# Tracing interface changes in a minibinder for MutT4

The starting design was a helical minibinder of 66 residues, modelled with its third helix lying against strands of the bacterial mutator protein MutT4.

Target sequence: MTRTHSDSDEFSAGGVVVRHFRGRPFICAVEPRAGVLALPKGHVEPGETPLEAAVREVREETGLTVEPLEEIGDTRYWYTRGGRKVSKRVVFFLCRYRSGALRDYDRSEVLGAQWLPLDEAPERLSYPGERKIAARARELVARQWPQEPCGR

Starting binder sequence: QRRYSYDDIERRLKEERAKGWLSDREFDKAMAYLRNRAAANGIDPDEFSNRDLYKLFAFMMELEDQ

This is the structural model for those sequences.
């Protein structure tokens, strides 16, 4: 996919950040507000590709440095703002964890951040579109890294 | 549902420590975490679940990141 996104009013990008620990895959989830568990994401800024935005938003919200690997897919919805319908699209990238600690998440952006088992994400994330993204991420991870040993 | 015993988890973590993948301090804290979790939640130490193991791993990832 290119950086062209003229088919929506608002365009955001985010990441499914994968970290393997003791041979098991985890992803980074954030709590943008009380009772909500979501993937890190935010608006694509002028002059920025969606991939660049995903990496930046992950770092801003979670403190993590990541390597983007591939686009997973997108989710689309409408919402009302000031009496108008606004279309929104969020594209998500599969990202490999490189460094950073979740205890350093940005408390002005989100209420919390955690490593969530990838196997649980499709049932635990709050938004239906993000549940589907997590399920696709699980399939991609299983195919590309089916039994990776605990690495360093 | 698969179950894991304290002794099996301890044995595996000892192997990782022997390979240099886990420090003595990290090992001690991981095993203390399991004991404290079992006591706080009334878990039989021979019957840890997959969820208990994932909680242990999340705790260990935070230790490693310190």
């Amino acid at each position: 996919m290119t950086r062209t996104h003229s088919d929506s009013d608002e365009f955001s990008a985010g990441g499914v950040v994968v970290r393997h620990f003791r041979g098991r895959p985890f992803i980074c989830a954030v709590e943008p507000r009380a009772g909500v568990l979501a993937l890190p994401k935010g608006h694509v800024e002028p002059g920025e590709t969606p991939l660049e935005a995903a990496v930046r938003e992950v770092r801003e919200e979670t403190g993590l440095t990541v390597e983007p690997l591939e686009e997973i897919g997108d989710t689309r919805y409408w919402y009302t703002r000031g009496g108008r319908k606004v279309s929104k699209r969020v594209v998500f990238f599969l990202c490999r964890y490189r460094s950073g600690a979740l205890r350093d998440y940005d408390r002005s952006e989100v209420l919390g951040a955690q490593w969530l088992p990838l196997d649980e994400a499709p049932e635990r994330l709050s938004y239906p579109g993000e549940r589907k993204i997590a399920a696709r991420a699980r399939e991609l991870v299983a195919r590309q890294w089916p039994q990776e040993p605990c690495g360093r | 549902q698969r179950r894991y015993s304290y002794d099996d988890i301890e044995r595996r973590l000892k192997e990782e420590r022997a390979k240099g993948w886990l420090s003595d301090r990290e090992f001690d804290k991981a095993m203390a975490y399991l004991r404290n979790r079992a006591a706080a939640n009334g878990i039989d130490p021979d019957e840890f679940s997959n969820r208990d193991l994932y909680k242990l791993f999340a705790f260990m990832m935070e230790l490693e990141d310190q």

On that helix, Tyr54, Phe57, Met60, Met61 and Glu64 together covered a patch that included the target's Phe21, Phe26, Trp115 and Pro117. Around it, binder Glu16, Arg51 and Asp65 formed salt bridges with target Arg22, Glu120 and Arg19, respectively.

All structures and binding outcomes here were computed, and none was measured. Each trial altered the running best, initially the starting design, and only improvements were carried forward.

## 1. D65L

D65L was expected to reduce affinity. On helix 3, Asp65 had paired with target Arg19 and rested against Ala101. Leucine cannot form that salt bridge, which may explain why the variant could not be placed reliably.

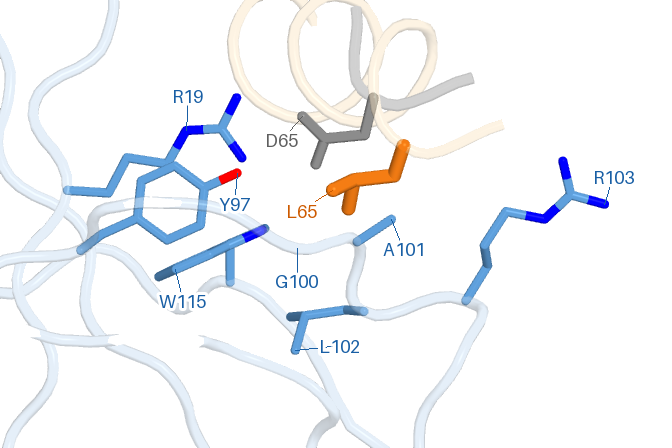
D65L overlaid on the earlier pose near target Arg19 and Ala101, with the old side chain gray, the new one orange and target residues blue. Throughout, dashed lines are the polar contacts of just the one model drawn; the discussion ignores those that don't recur across predictions.

## 2. W21E

Predicted affinity was essentially unchanged by W21E, which was set aside. The binder's loop tryptophan had leaned on target Arg152, whereas glutamate only grazed target Arg22. The large ring apparently contributed little.

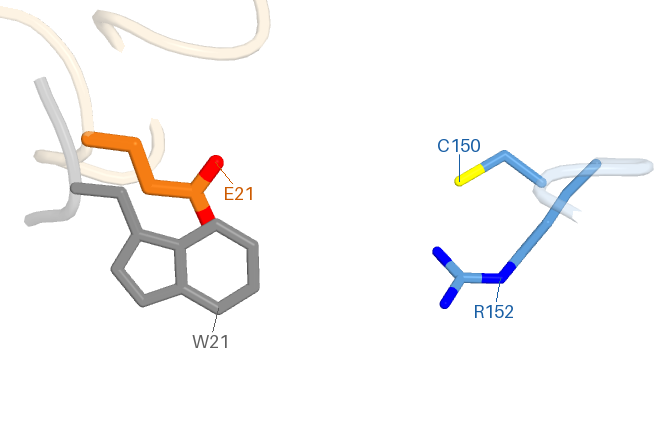
W21E beside target Cys150 and Arg152.

## 3. M61R and D65W

Combining M61R and D65W gave a poorer predicted binder with an uncertain placement. Met61 had nestled among target Arg19, Phe21, Phe26 and Trp115, probably an awkward setting for a positive charge. Tryptophan also removed the acidic partner of Arg19, so either change could have been responsible.

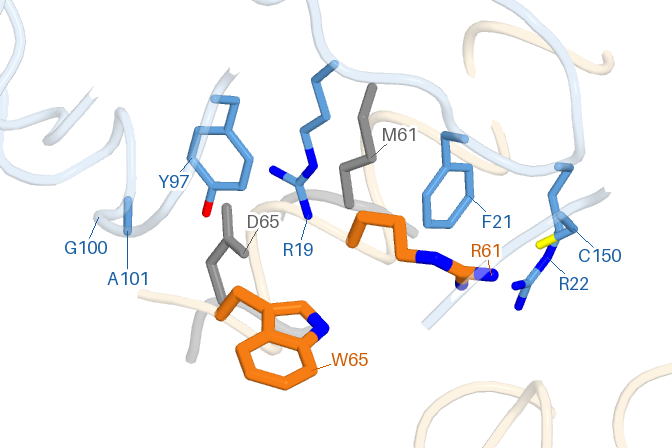
M61R and D65W overlaid on the earlier pose near target Arg19, Phe21 and Ala101.

## 4. W21E, N50R and A58T

Together, W21E, N50R and A58T were expected to enhance affinity, and this became the running best. On helix 3, Ala58 had just brushed target Trp115, while threonine packed against both Trp115 and Phe26. Binder Tyr54 also gained contact with target Glu120. Neither Glu21 nor Arg50 held a steady contact with the target, making fuller packing at 58 a plausible explanation, though it was never isolated.

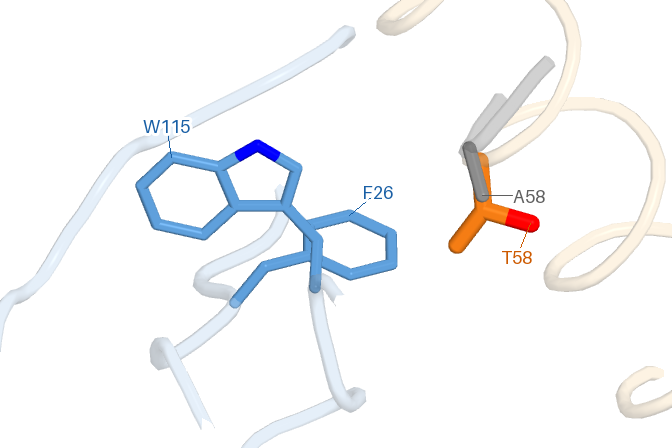
A58T beside target Phe26 and Trp115.

## 5. F57H and M61D

F57H with M61D produced a much poorer predicted binder, lacking a dependable pose. Both original side chains had lain against target Phe21 and Phe26. Covering those rings with polar groups, especially a carboxylate, probably carried a cost for shedding water.

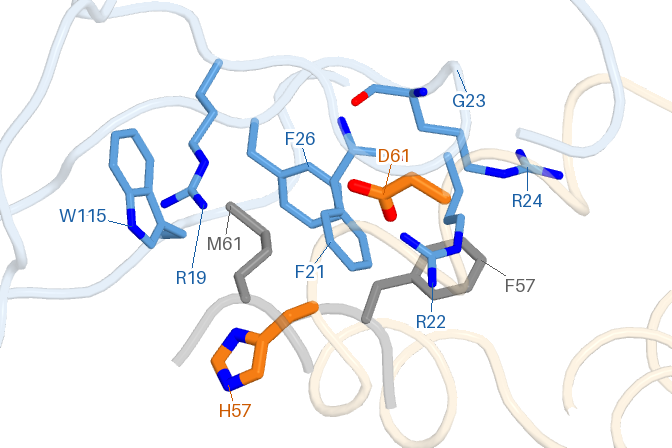
F57H and M61D overlaid on the earlier pose near target Phe21, Phe26 and Trp115.

## 6. Y4G, F57L and Q66S

Expected affinity fell with Y4G, F57L and Q66S. The binder's loop residues Tyr4 and Gln66 had scarcely reached the target, whereas Phe57 had contacted target Phe21, Arg22, Arg24 and Phe26. Leucine may have covered this surface less well, or glycine may have loosened the binder. The pose was too uncertain to tell.

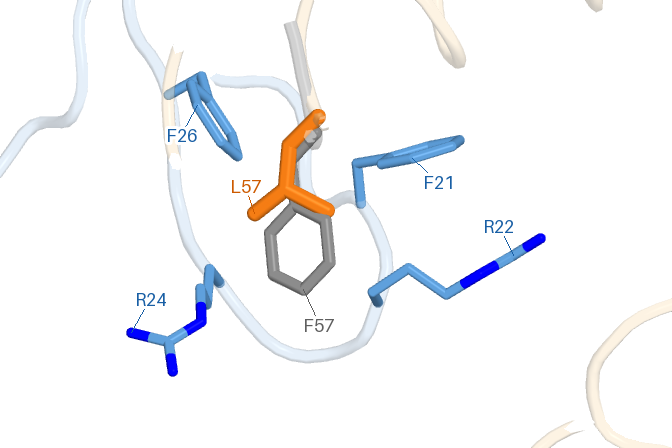
F57L among target Phe21, Arg22, Arg24 and Phe26.

## 7. M61H

On its own, M61H was expected to reduce affinity sharply, and no convincing complex emerged. Methionine's flexible, nonpolar chain presumably fitted among target Arg19, Phe21, Phe26 and Trp115 in a way that a rigid, polar ring could not.

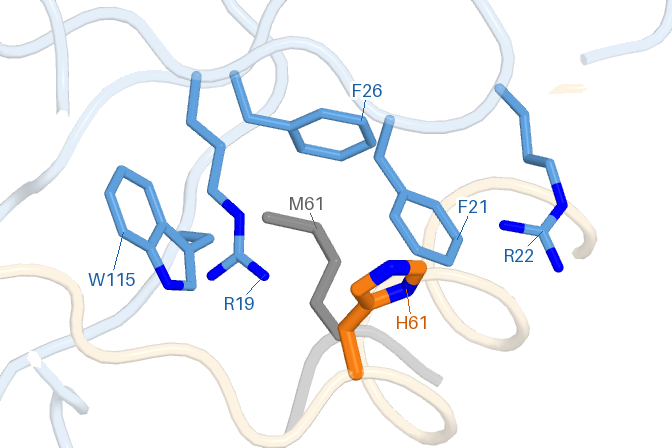
M61H overlaid on the earlier pose near target Arg19, Phe21, Phe26 and Trp115.

## 8. S49G

S49G made a better predicted binder and was kept. Neither serine nor glycine, in the loop just before helix 3, made lasting contact with the target, yet the pose shifted. Binder Glu21 gained a backbone hydrogen bond to target Arg22, and binder Arg50 formed a salt bridge with target Glu120 while approaching the like-charged Arg24.

In exchange, binder Glu16 stopped packing against target Arg22, and binder Tyr54 lost its contact with target Phe26 and its hydrogen bond to Asp119. Glycine's backbone freedom may have let the helix settle differently.

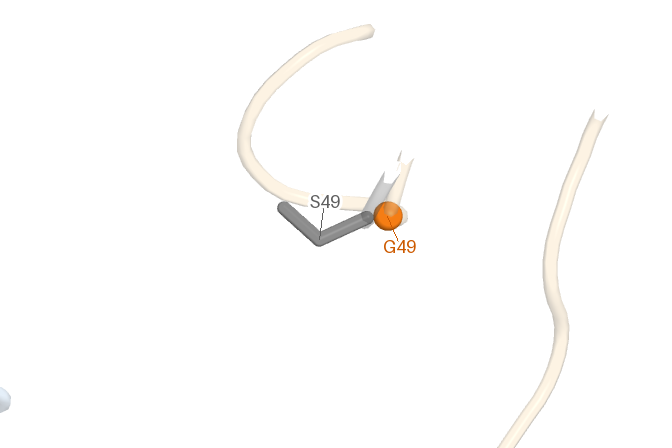
S49G with the old binder overlaid on the new pose and no target residue close enough to draw.

## 9. R50K

With R50K, predicted affinity dropped steeply and the placement became unreliable. Binder Arg50 had paired with target Glu120 and lain against Arg124 despite their shared charge. Lysine kept the charge, suggesting that arginine's reach and flat guanidinium group mattered in the shifted pose.

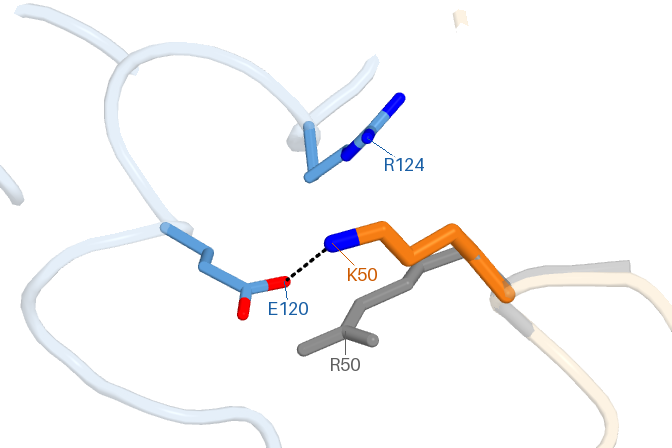
R50K beside target Glu120 and Arg124.

## 10. R50Y, Y54N and E64F

The variant carrying R50Y, Y54N and E64F was a far poorer predicted binder, with no trustworthy pose. Tyr54 had covered target Gln114, Leu116 and Pro117 while hydrogen bonding to Glu120 and Arg124, a span probably beyond asparagine. The other changes removed the binder's Arg50 and Glu64, salt-bridge partners of target Glu120 and Arg22, so the blame could not be apportioned.

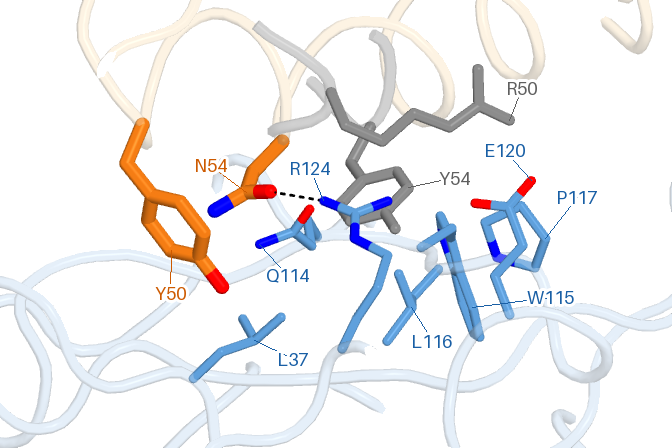
Y54N and R50Y near target Gln114, Pro117, Glu120 and Arg124.

## 11. E21Y, R25E and M61L

E21Y, R25E and M61L were jointly expected to reduce affinity. Leu61 retained methionine's contacts, and position 25, on helix 2, stayed out of the interface. Binder Tyr21 kept the backbone hydrogen bond to target Arg22 and added packing against Arg152. Elsewhere, binder Arg51 and Tyr54 lost hydrogen bonds to the target's Gly35 backbone and Arg124, respectively, which may have contributed.

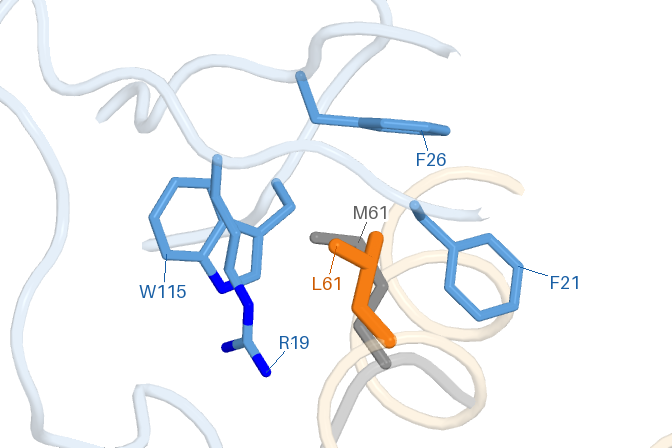
M61L among target Arg19, Phe21, Phe26 and Trp115.

## 12. E21Y

E21Y alone gave a much poorer predicted binder. Tyrosine rested on target Arg22 without the backbone hydrogen bond, and binder Arg51 again lost its bond to target Gly35. This suggested that tyrosine had also harmed the previous variant, where the accompanying changes softened its effect.

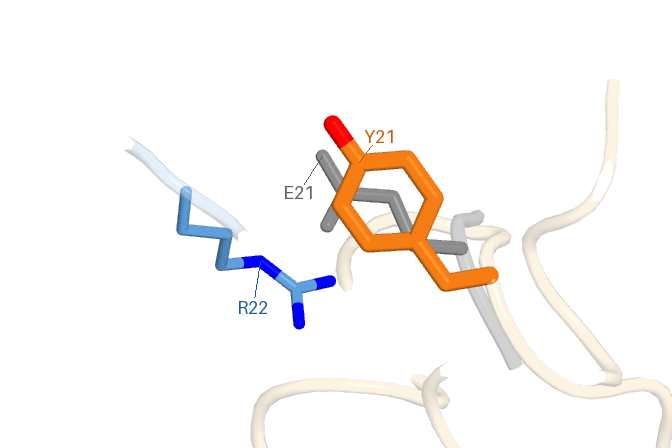
E21Y near target Arg22, with the old binder overlaid on the new pose.

## 13. F57M and E64A

Pairing F57M with E64A was expected to enhance affinity, and both entered the running best. Met57 preserved packing against target Phe26 and Pro117, while Ala64 still touched target Phe21 but gave up a salt bridge to Arg22. Binder Arg50 no longer sat near target Arg24, perhaps easing repulsion, although binder Tyr54 lost its hydrogen bond to target Arg124. The contacts did not clearly explain the gain.

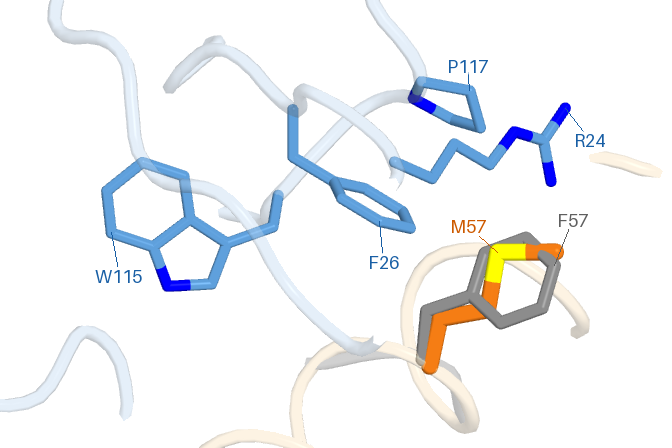
F57M near target Phe26, Trp115 and Pro117.

## 14. L22K and Y54N

A large loss of predicted affinity followed L22K and Y54N, leaving the pose unresolved. The binder's loop residue Leu22 had only skimmed target Arg22, whereas Tyr54 had packed broadly and bonded to target Glu120. Losing the tyrosine was again a likely cause, though lysine might have disturbed the binder's fold.

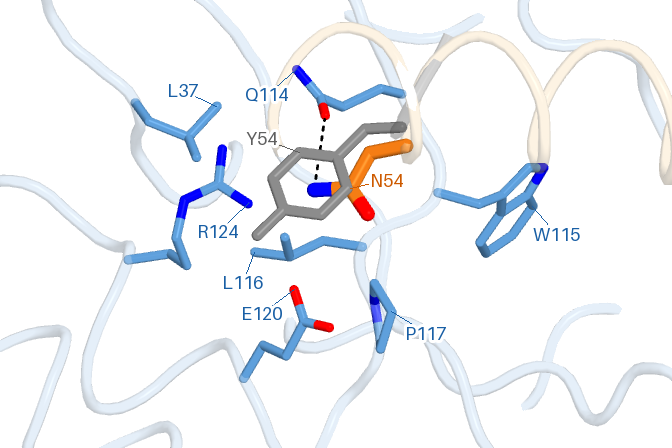
Y54N near target Gln114, Leu116, Pro117 and Glu120.

## 15. S23T, M57Q and E62D

S23T, M57Q and E62D left expected affinity about level and were not adopted. Gln57 retained target Phe26 but lost Pro117, and loop position 23 remained uninvolved. The shorter Asp62 stopped packing against target Leu102 but kept hydrogen bonds to the Leu102 and Arg103 backbone, plus the Arg103 salt bridge.

Binder Glu26 replaced Glu16 as the partner of target Arg22, and binder Asp65 traded its bridge with target Arg19 for a hydrogen bond to Tyr97. These exchanges may have roughly balanced.

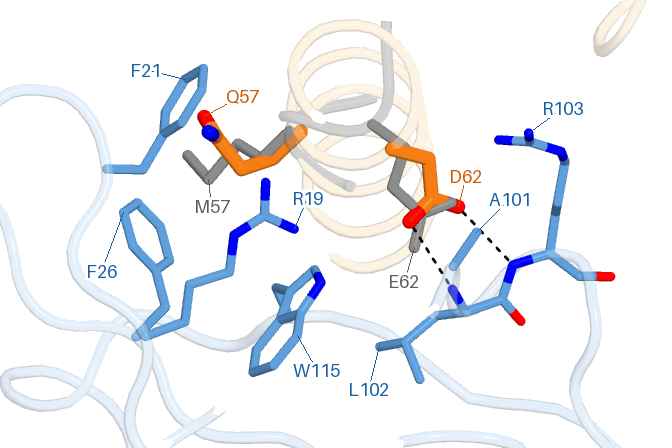
E62D and M57Q near target Phe26, Ala101, Leu102 and Arg103.

## 16. E16D, R51N and M60A

The combination of E16D, R51N and M60A was expected to reduce affinity greatly, and no reliable arrangement was found. Glu16 had paired with target Arg22, Arg51 had reached the target's Gly35 backbone, and Met60 had lightly touched target Phe21 and Arg22. All three side chains became shorter, possibly putting those partners out of reach.

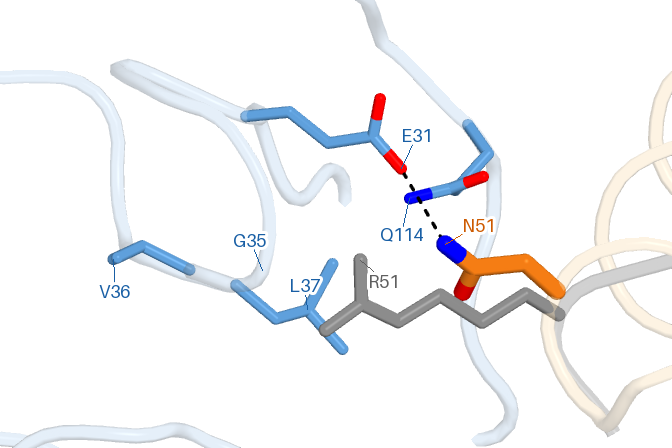
R51N near target Glu31, Gly35 and Gln114.

## 17. K29Q

K29Q made no appreciable difference to predicted affinity, so the running best stood. Neither side chain at this helix 2 position engaged the target steadily, consistent with the charge being dispensable.

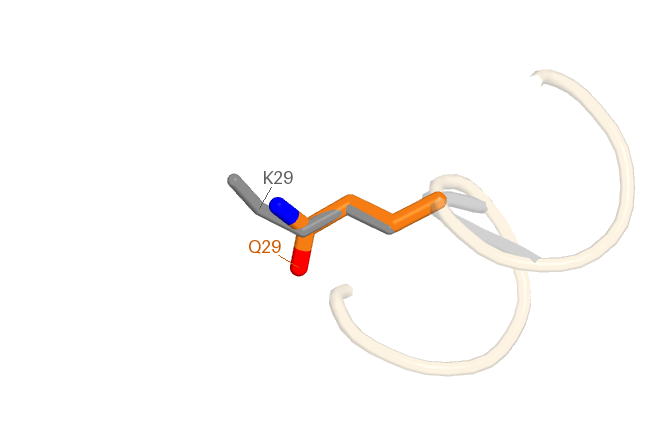
K29Q, with no target residue close enough to draw.

## 18. I9V, Y33F and E47Q

I9V, Y33F and E47Q yielded a far poorer predicted binder. These positions, in helix 1, helix 2 and a loop, had no persistent target contacts before or after. Binder Lys55 lost its hydrogen bond to the target's Ala113 backbone, hinting at altered support for helix 3, but the contacts hardly explained so large a decline.

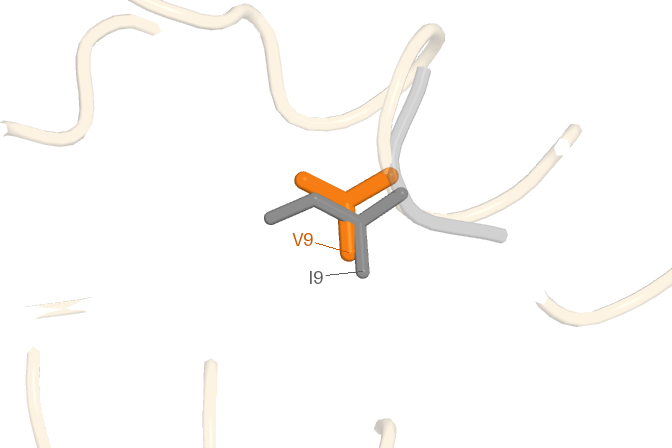
I9V, with no target residue near enough to show.

## The resulting design and the target's preferences

The overall best came from trial 13 and carried W21E, S49G, N50R, F57M, A58T and E64A. It was a far better predicted binder than the start, with a confidently modelled interface.

Final binder sequence: QRRYSYDDIERRLKEERAKGELSDREFDKAMAYLRNRAAANGIDPDEFGRRDLYKLMTFMMELADQ

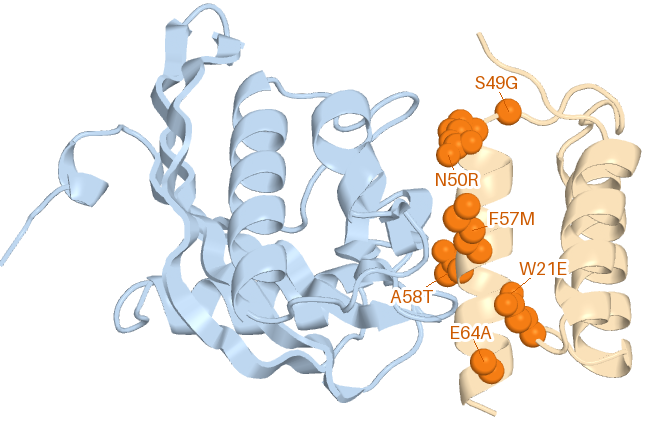
The final complex, with the target pale blue, the binder pale orange and side chains that differ from the start as orange spheres.

The predictions favored an interface carried by helix 3. At its center, flexible, nonpolar Met61 met the target's Phe21, Phe26 and Trp115, supported by methionine at 57, threonine at 58 and a small alanine at 64. Tyrosine at 54 supplied both a ring for target Leu116 and Pro117 and a hydrogen bond to Glu120.

Around this center, they favored complementary polar groups: arginine at 50 for target Glu120, arginine at 51 for the target's Gly35 backbone, lysine at 55 for target Glu31, and acids at 62 and 65 for target Arg103 and Arg19. Outside that helix, glycine suited position 49, and glutamates at 16 and 21 engaged target Arg22.

The clearest changes to avoid were D65L, M61H, R50K and E21Y, each of which lowered predicted affinity alone. Charged residues at 61, asparagine at 54 and even some conservative changes away from the interface were also disfavored, though only tested in combinations.